Designing a nanobody against ribosomal protein uS15

The target is small ribosomal subunit protein uS15: MPITKEEKQKVIQEFARFPGDTGSTEVQVALLTLRINRLSEHLKVHKKDHHSHRGLLMMVGQRRRLLRYLQREDPERYRALIEKLGIRG

The starting binder is a nanobody of 119 residues: QVQLVESGGGLVQAGGSLRLSCGASGTIPSSNTTGWYRQASGKQRELVASIKAFDHKDYADSVKGRFTISRDNAKNTVYLQMNSLKPEDTAVYYCKAIYFRGYSKSAYWGQGTQVTVSS

Predicted starting complex, target first:
């Protein structure tokens, strides 16, 4: 399930809040979404990979927690992120 | 400047199909949001389908199962495949794209293409 360095950097650049931002909630959610989508595609083919399925559930929970945090602390940033990602929208 | 060019509209019999294209000029971010909207005579413009970052797709209830939105990033083009067309699908169809550059966003509309479905 490899996400390439190039794929990761592209996501960081497109979701960064400022140059050099690698850790904001937006970047973290975007990177989780990339990983969730890649793992979801893996599990369509490898349906008995229970370890990876558990990992998927954990990442979905982590993303939900980050989104709820952002929604509470900065509703405008939350709305912009949701608009861009299309989740919960 | 980004320019959106719609194509694929026209006259079609009920039950037929059309494929709309929305091409974008210039360099665009891969995480863009593009949607198709339609406006029937005397009605408000409504969202028909959208495709967002990571290819998240949404459809209006009236077109679910009949219309499919897709994207070809190599061609900077978004498509709307419209199957099983009905007279009530008659409208001017517009594409709208939202491009994100960091936290900046820019929105662009195409000029529209007429779709007419005869019974």
């Amino acid at each position: 399930m490899p996400i390439t360095k190039e794929e990761k950097q592209k996501v960081i650049q497109e979701f960064a809040r400022f140059p050099g931002d690698t850790g904001s909630t937006e970047v973290q959610v975007a990177l989780l979404t990339l990983r969730i989508n890649r793992l979801s595609e893996h599990l369509k083919v490898h349906k008995k990979d229970h370890h990876s399925h558990r990992g998927l559930l954990m990442m979905v929970g982590q993303r939900r927690r980050l989104l709820r945090y952002l929604q509470r602390e900065d509703p405008e940033r939350y709305r912009a992120l949701i608009e861009k990602l299309g989740i919960r929208g | 400047q980004v320019q959106l060019v719609e194509s694929g509209g026209g006259l079609v019999q009920a039950g037929g199909s059309l494929r709309l294209s929305c091409g974008a000029s210039g360099t665009i971010p891969s995480s863009n949001t593009t949607g198709w909207y339609r406006q029937a005579s005397g009605k408000q413009r409504e969202l028909v389908a959208s495709i967002k970052a990571f290819d998240h797709k949404d459809y209006a209830d009236s077109v679910k199962g009949r219309f499919t939105i897709s994207r070809d990033n190599a061609k900077n083009t978004v498509y709307l495949q419209m199957n099983s067309l009905k007279p009530e699908d008659t409208a001017v169809y517009y594409c709208k794209a939202i491009y994100f550059r960091g936290y900046s966003k820019s929105a662009y509309w195409g000029q529209g293409t007429q779709v007419t479905v005869s019974s």

The site is mostly helical. It includes the target's Val11, Glu14, Phe15, Ala30, Thr33, Leu34 and Asn37, along with a stretch from Glu76 to Leu85 and the loop residues Gly86 and Ile87. All structures and outcomes here are model predictions, and none comes from an experiment.

Each variant is built on and compared with the incumbent, the best design so far. Substituted residues belong to the binder, and the partners they touch belong to the target. Numbering is sequential along each chain and follows no antibody scheme.

1. Q: The starting design has no reliable pose. What happens with alanine in place of Lys52 in CDR2 and threonine in place of Tyr103 in CDR3? A: The variant is a far better predicted binder and becomes the incumbent. Ala52 rests against the target's Leu85, and Thr103 against Arg17. Trimming these large side chains may let the loops approach, though neither can be credited alone.

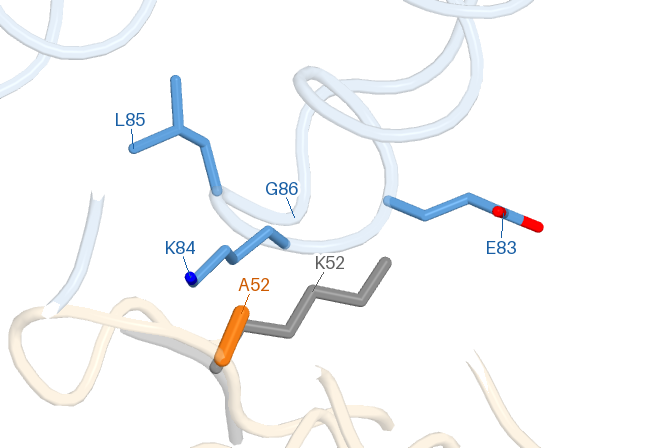
Alanine in place of Lys52 near the target's Lys84 and Leu85, with the old side chain gray, the new one orange and target residues blue. These views use one predicted model apiece and draw its polar contacts as dashes; the description keeps to bonds found in a majority of the models.

2. Q: In CDR2, Phe54 covers the target's Val11, Phe15, Ala30, Thr33, Leu34 and Leu85, while Asp58 has no lasting partner. How does the binder fare with leucine at 54 and asparagine at 58? A: The predicted effect is negative. Asn58 hydrogen-bonds to the Gly86 backbone, but Leu54 misses Leu34. Binder Ala53 trades Leu85 for Lys84, and contacts with Gly86 and Arg17 disappear elsewhere. Looser packing may outweigh the new bond.

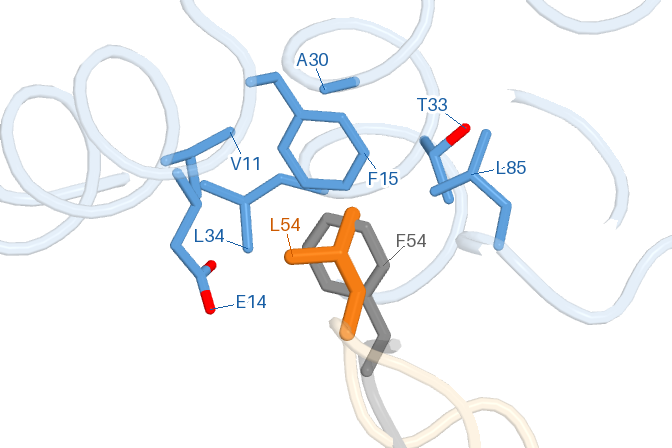
Leucine in place of Phe54 among the target's Phe15, Leu34 and Leu85.

3. Q: Binder Thr33, in CDR1, hydrogen-bonds to the backbone of Glu83 and Lys84. Ala53 touches Phe15 and Leu85 and bonds to Lys84, backbone to backbone, while His56 touches Gly86. What about valine at both 33 and 53, asparagine at 56, and again leucine in place of Phe54? A: The set is expected to help and is carried forward. Val33 meets Lys84, and Val53 keeps the backbone bond while touching Glu14, Phe15 and Lys84. Asn56 and the Leu54 backbone both hydrogen-bond to Asn37, and Thr103 moves from Arg17 to Arg77. Leucine may suit this hydrophobic patch better with these new neighbors.

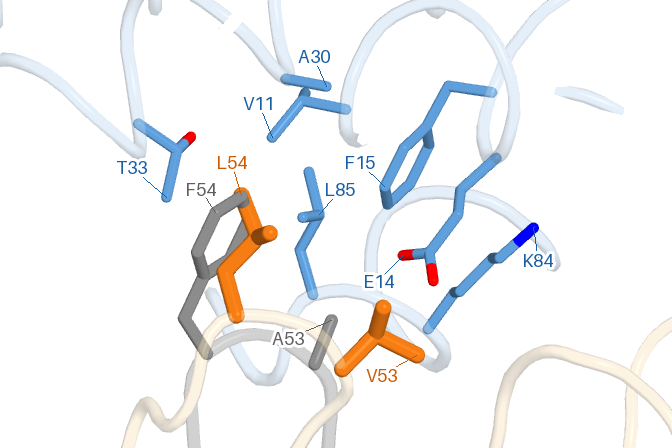
Leucine in place of Phe54 and valine in place of Ala53, with the target's Phe15, Lys84 and Leu85.

4. Q: In CDR3, Tyr99 has no steady partner and Phe100 lies against Glu83 and Lys84. What do arginine at 99 and leucine at 100 bring? A: This variant is more likely to bind, by the model, and takes over as incumbent. Arg99 forms a salt bridge with Glu14, while Leu100 keeps the packing and adds a backbone hydrogen bond to Lys84. These gains plausibly outweigh having Arg99 near the positive Lys84.

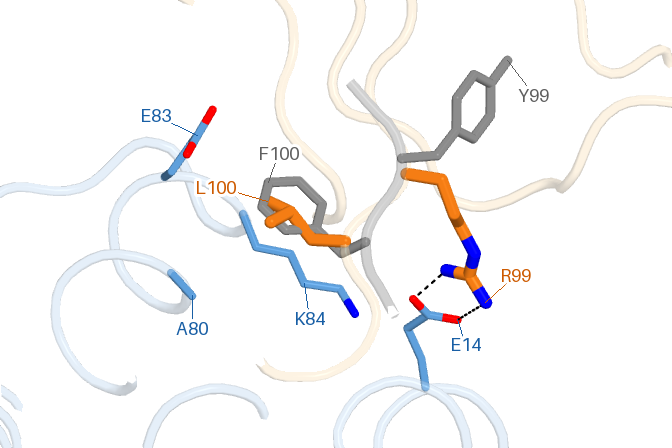
Leucine in place of Phe100 and arginine in place of Tyr99, with the target's Glu14, Glu83 and Lys84.

5. Q: Ser31 in CDR1 touches Glu14, Leu54 sits in the hydrophobic patch, Arg99 pairs with Glu14, and Thr103 meets Glu76 and Arg77. What follows from arginine at 31, isoleucine at 54, tyrosine at 99 and aspartate at 103? A: The set is predicted to be very harmful, leaving no reliable pose. Losing the salt bridge or placing an acid near Glu76 could contribute, but the four effects cannot be separated.

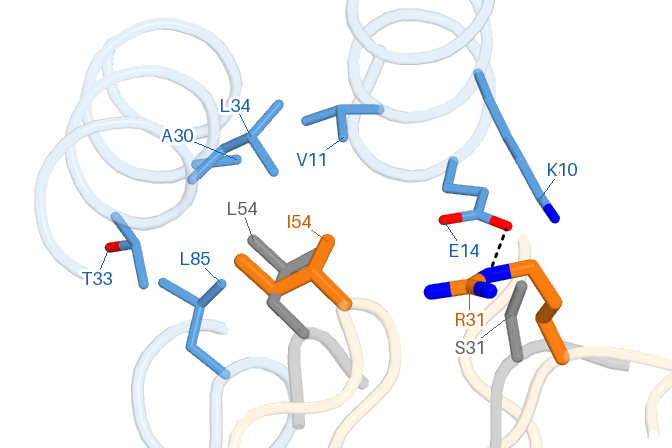
Isoleucine in place of Leu54 and arginine in place of Ser31, with the target's Glu14, Leu34 and Leu85.

6. Q: Ser31 touches Glu14, and Asn56 bonds to Asn37 and touches Gly86. How do tyrosine at 31 and threonine at 56 compare? A: They make a far poorer predicted binder. Tyr31 still meets Glu14, and Thr56 leaves Gly86 but hydrogen-bonds to Asn37 and the Leu85 backbone. The contacts do not explain so large a drop.

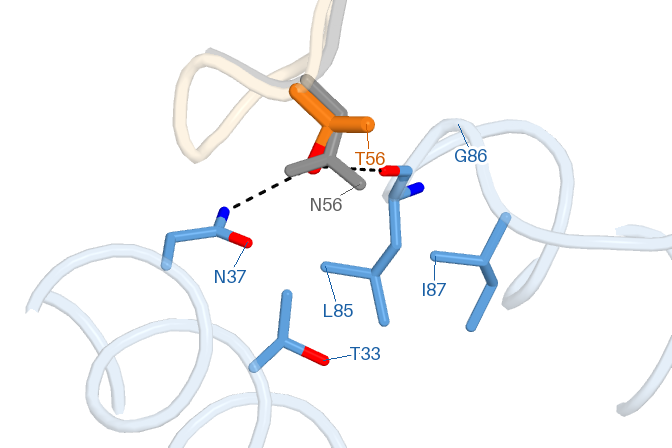
Threonine in place of Asn56 near the target's Asn37, Leu85 and Gly86.

7. Q: Leu54 contacts Ala30, Thr33, Leu34 and Leu85, its backbone bonded to Asn37, while Gly102 in CDR3 grazes Ala80. What of methionine at 54 and arginine at 102? A: The pair is expected to hurt badly. Met54 also reaches Val11 and Phe15 but lacks the Asn37 bond. Arg102 engages Arg17, and Thr103 leaves Glu76 and Arg77. Wider coverage may not repay the lost bond and a displaced CDR3.

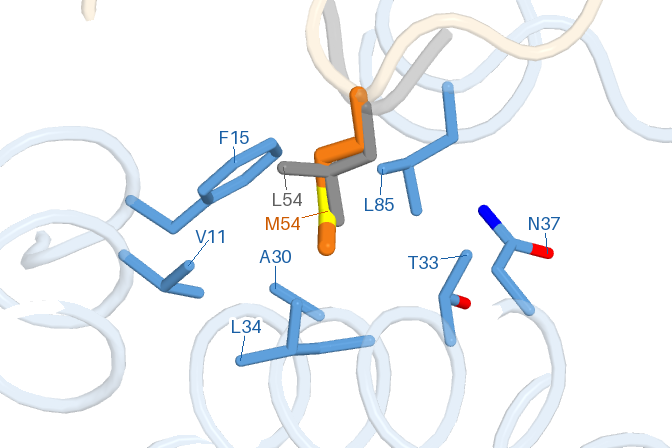
Methionine in place of Leu54 among the target's Val11, Phe15, Leu34 and Asn37.

8. Q: Ser31 touches Glu14, Val53 meets Phe15 and Lys84, Gly102 skims Ala80, and Thr103 meets Glu76 and Arg77. What happens with alanine at 31, methionine at 53, aspartate at 102 and leucine at 103? A: The predicted effect is strongly negative, and the pose shifts. Met53 spreads into the hydrophobic patch, while Ala31, Asp102 and Leu103 make little or no contact. Binder Asn32 and Thr34 gain hydrogen bonds, but Val33, Ala52 and Leu54 lose packing. Methionine may be crowding its neighbors.

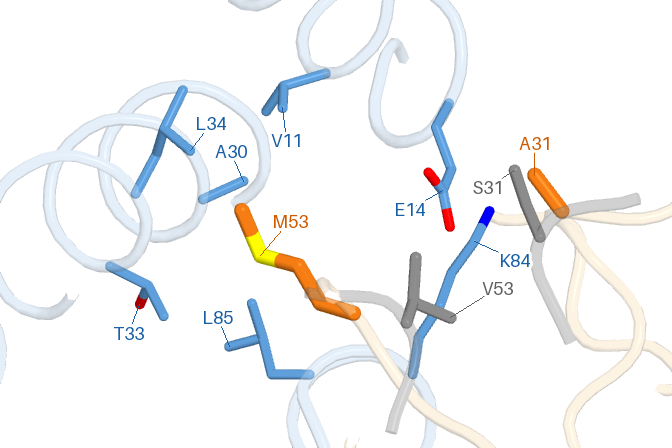
Methionine in place of Val53 and alanine in place of Ser31, with the target's Glu14, Leu34 and Lys84.

9. Q: Ile98 in CDR3 grazes Glu83, Arg99 pairs with Glu14, and Leu100 lies against Glu83 and Lys84. How do threonine at 98, proline at 99 and phenylalanine at 100 fare? A: The variant is far less likely to bind, by the model, and has no dependable pose. Proline is a reasonable suspect, since it removes the charge and restricts the backbone.

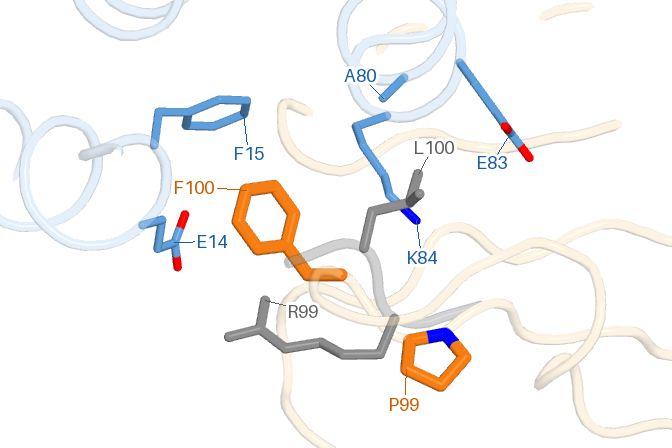
Phenylalanine in place of Leu100 and proline in place of Arg99, with the target's Glu14, Glu83 and Lys84.

10. Q: In CDR1, Ile28 and Pro29 have no lasting partners, and Ser31 touches Glu14. What about threonine at 28, leucine at 29 and arginine at 31? A: The set is predicted to be helpful and gives a new incumbent. Thr28 and Leu29 remain free, Arg31 lies against Glu14, and Asn56 gains a hydrogen bond to the Gly86 backbone. Positive charge near Glu14 may help, although no new salt bridge appears, and the loop may also settle differently without proline.

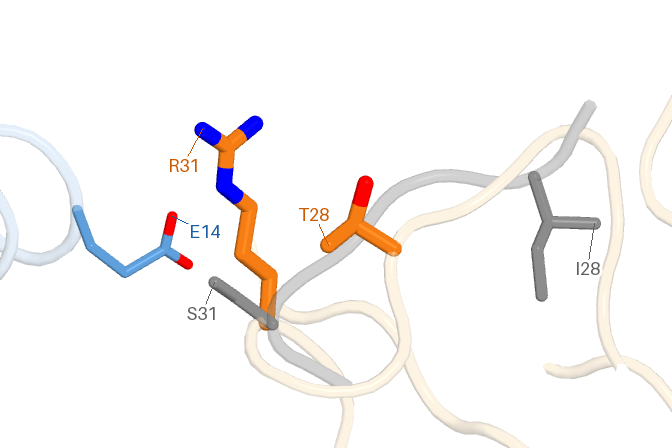
Arginine in place of Ser31 and threonine in place of Ile28, with the target's Glu14.

11. Q: Ala52 and Leu54 both rest on the target's Leu85. What follows from aspartate at 52 and tyrosine at 54? A: The result is a much poorer predicted binder with no reliable pose. Burying a charge or a hydroxyl group against hydrophobic residues is probably costly.

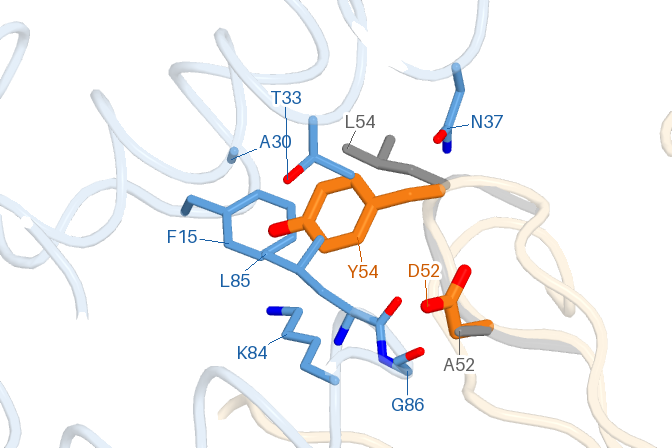
Tyrosine in place of Leu54 and aspartate in place of Ala52, laid onto the incumbent's pose near the target's Phe15 and Leu85.

12. Q: Asp58 and Ser106 have no steady partners, and Ile98 only brushes Glu83. What do asparagine at 58 and threonine at both 98 and 106 do? A: They are predicted to be harmless but no improvement, so the incumbent stays. Asn58 bonds to the Gly86 backbone, Leu100 reaches Ala80 and Lys105 touches Glu83, while Asn56 loses a bond to the Leu85 backbone. The threonines add no contacts, and the gains and loss may cancel.

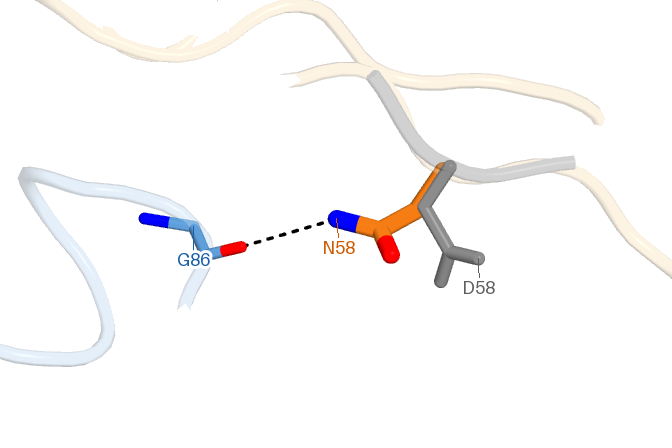
Asparagine in place of Asp58 near the target's Gly86.

13. Q: Leu54 occupies the hydrophobic patch and Ile98 skims Glu83. How do glutamine at 54 and valine at 98 compare? A: The pair is expected to hurt greatly, and no clear pose emerges. Since position 98 has tolerated threonine, the likelier cause is a polar amide facing Leu34 and Leu85.

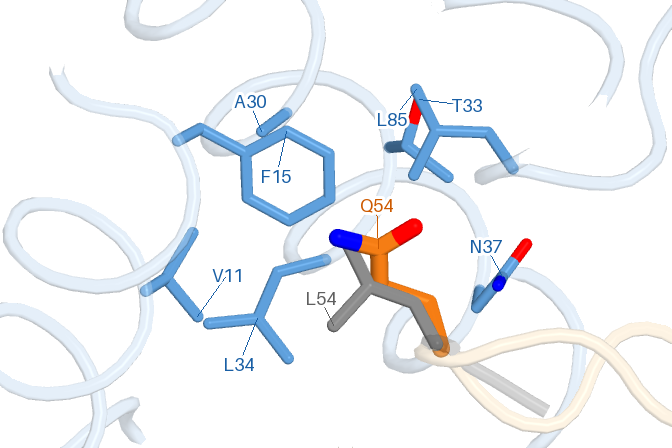
Glutamine in place of Leu54, laid onto the incumbent's pose among the target's Ala30, Leu34 and Leu85.

14. Q: Arg31 touches Glu14, Val33 and Leu100 meet Lys84, Leu100 also meets Glu83, and Thr103 lies against Glu76 and Arg77. What of lysine at 31, glutamine at 33, aspartate at 100 and arginine at 103? A: The predicted effect is sharply negative, with no trustworthy pose. Hydrophobic cover over Lys84 is removed, and Asp100 and Arg103 could face like charges at Glu83 and Arg77. Any of these might contribute.

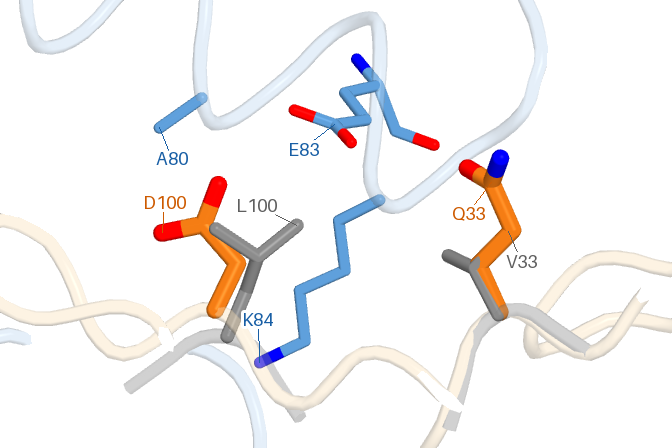
Aspartate in place of Leu100 and glutamine in place of Val33, laid onto the incumbent's pose near the target's Glu83 and Lys84.

15. Q: Asn56 hydrogen-bonds to Asn37 and the backbone of Leu85 and Gly86, while Arg99 pairs with Glu14. What happens with tyrosine at 56 and aspartate at 99? A: By the model, the variant is much less likely to bind. Tyr56 merely leans on Gly86, Asp99 finds no partner, and Leu54 trades Leu34 for Phe15. Losing both polar anchors probably explains the drop.

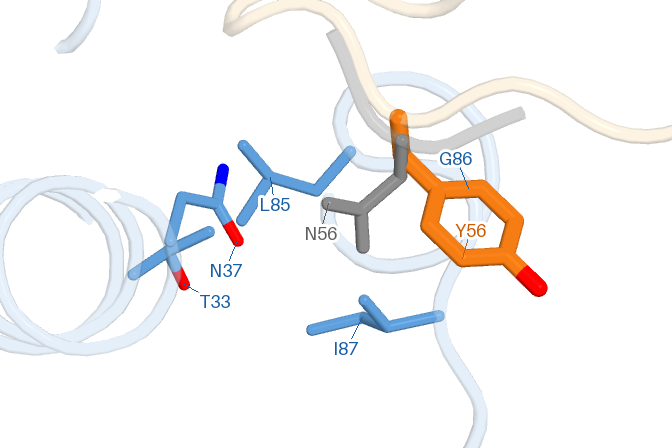
Tyrosine in place of Asn56 near the target's Asn37, Leu85 and Gly86.

16. Q: Arg31 touches Glu14, Val53 meets Phe15 and Lys84, Leu100 covers Glu83 and Lys84, and Thr103 meets Glu76 and Arg77. How does the binder fare with tyrosine at 31 and 100 and isoleucine at 53 and 103? A: The set is predicted to be harmful. Ile103 keeps its partners, and Tyr100 reaches Ala80 but swaps the Lys84 hydrogen bond for one to Glu83. Tyr31 only grazes Glu14, Ile53 loses Phe15, and Asn56 loses its bonds to the target's backbone. The added bulk may unseat CDR2.

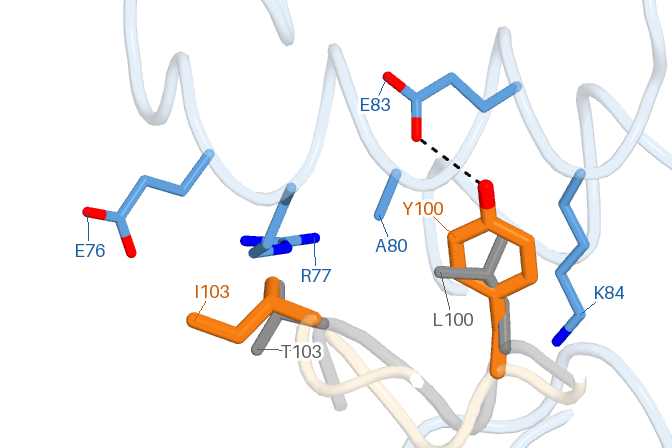
Tyrosine in place of Leu100 and isoleucine in place of Thr103, with the target's Glu76, Arg77, Glu83 and Lys84.

17. Q: Gly102 brushes Ala80, and Lys105 in CDR3 forms a salt bridge with Glu83. What about valine at 102 and tyrosine at 105? A: This is a far poorer predicted binder, without a reliable pose. Tyrosine cannot keep the salt bridge, and the loop may need the flexibility of glycine.

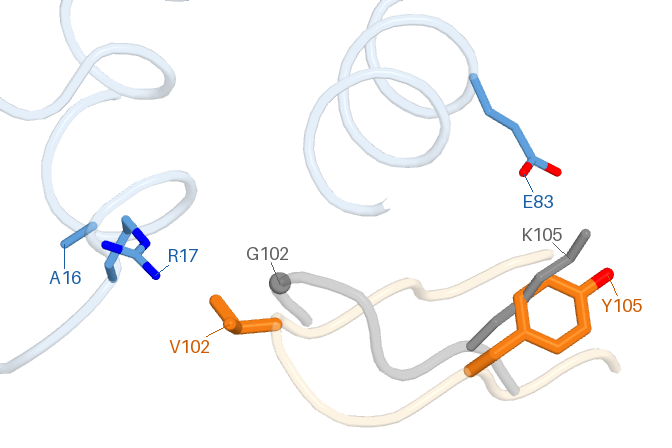
Valine in place of Gly102 and tyrosine in place of Lys105, laid onto the incumbent's pose near the target's Arg17 and Glu83.

18. Q: Ile98 grazes Glu83, while Ser106 and Ala107 have no lasting partners. What do threonine at 98 and 106 and isoleucine at 107 bring? A: The predicted effect is neutral, and the incumbent stays. The new residues add no contacts, though Asn56 loses its bond to the Gly86 backbone. These positions probably lie too far toward the edge to matter much.

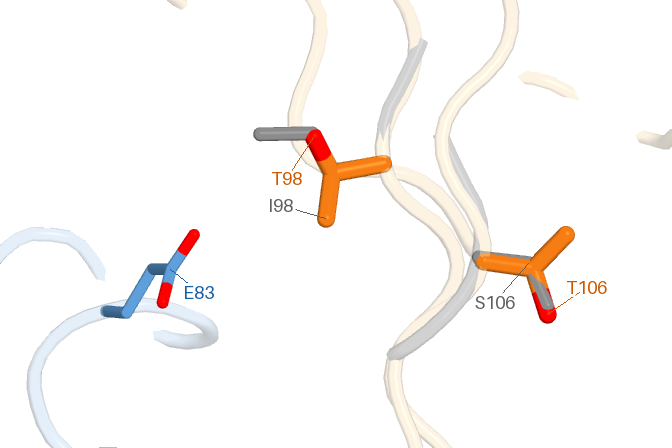
Threonine in place of Ile98 and of Ser106, with the target's Glu83.

The best design is variant 10, which also carries the substitutions of variants 1, 3 and 4. It is a far better predicted binder than the start, with a confidently modelled interface.

Its sequence is: QVQLVESGGGLVQAGGSLRLSCGASGTTLSRNVTGWYRQASGKQRELVASIAVLDNKDYADSVKGRFTISRDNAKNTVYLQMNSLKPEDTAVYYCKAIRLRGTSKSAYWGQGTQVTVSS

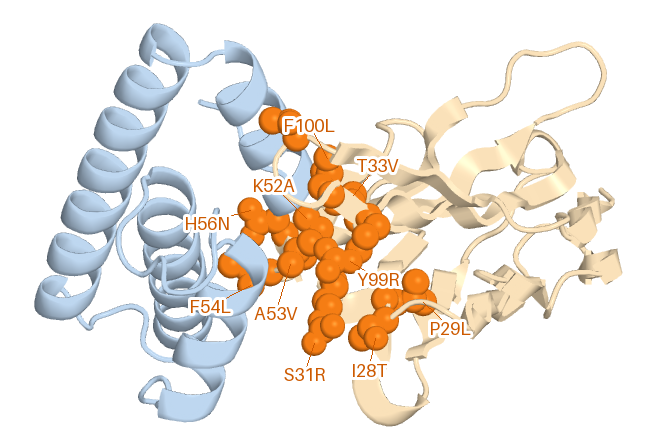
The final complex, with the target pale blue, the binder pale orange and side chains that differ from the start as orange spheres.

What does this target want? The predictions favor a compact hydrophobic CDR2. Binder Ala52 rests on the target's Leu85, Val53 meets Phe15 and bonds to the Lys84 backbone, and Leu54 covers Ala30, Thr33, Leu34 and Leu85 while its backbone bonds to Asn37. Position 56 suits a small amide that can hydrogen-bond to Asn37 and the backbone of Leu85 and Gly86.

Around this core, the predictions favor aliphatic side chains at binder positions 33 and 100 against Lys84, and positive ones at 31 and 99 beside Glu14 and at 105 beside Glu83. Glycine at 102 and threonine at 103, against Glu76 and Arg77, complete the arrangement. Positions 58, 98, 106 and 107 appear tolerant.

The predictions disfavor polar or charged side chains at 52 and 54, extra bulk at 53 and 56, loss of the positive charge at 99 or 105, and replacement of Gly102. Because substitutions always come in groups, each preference remains an inference.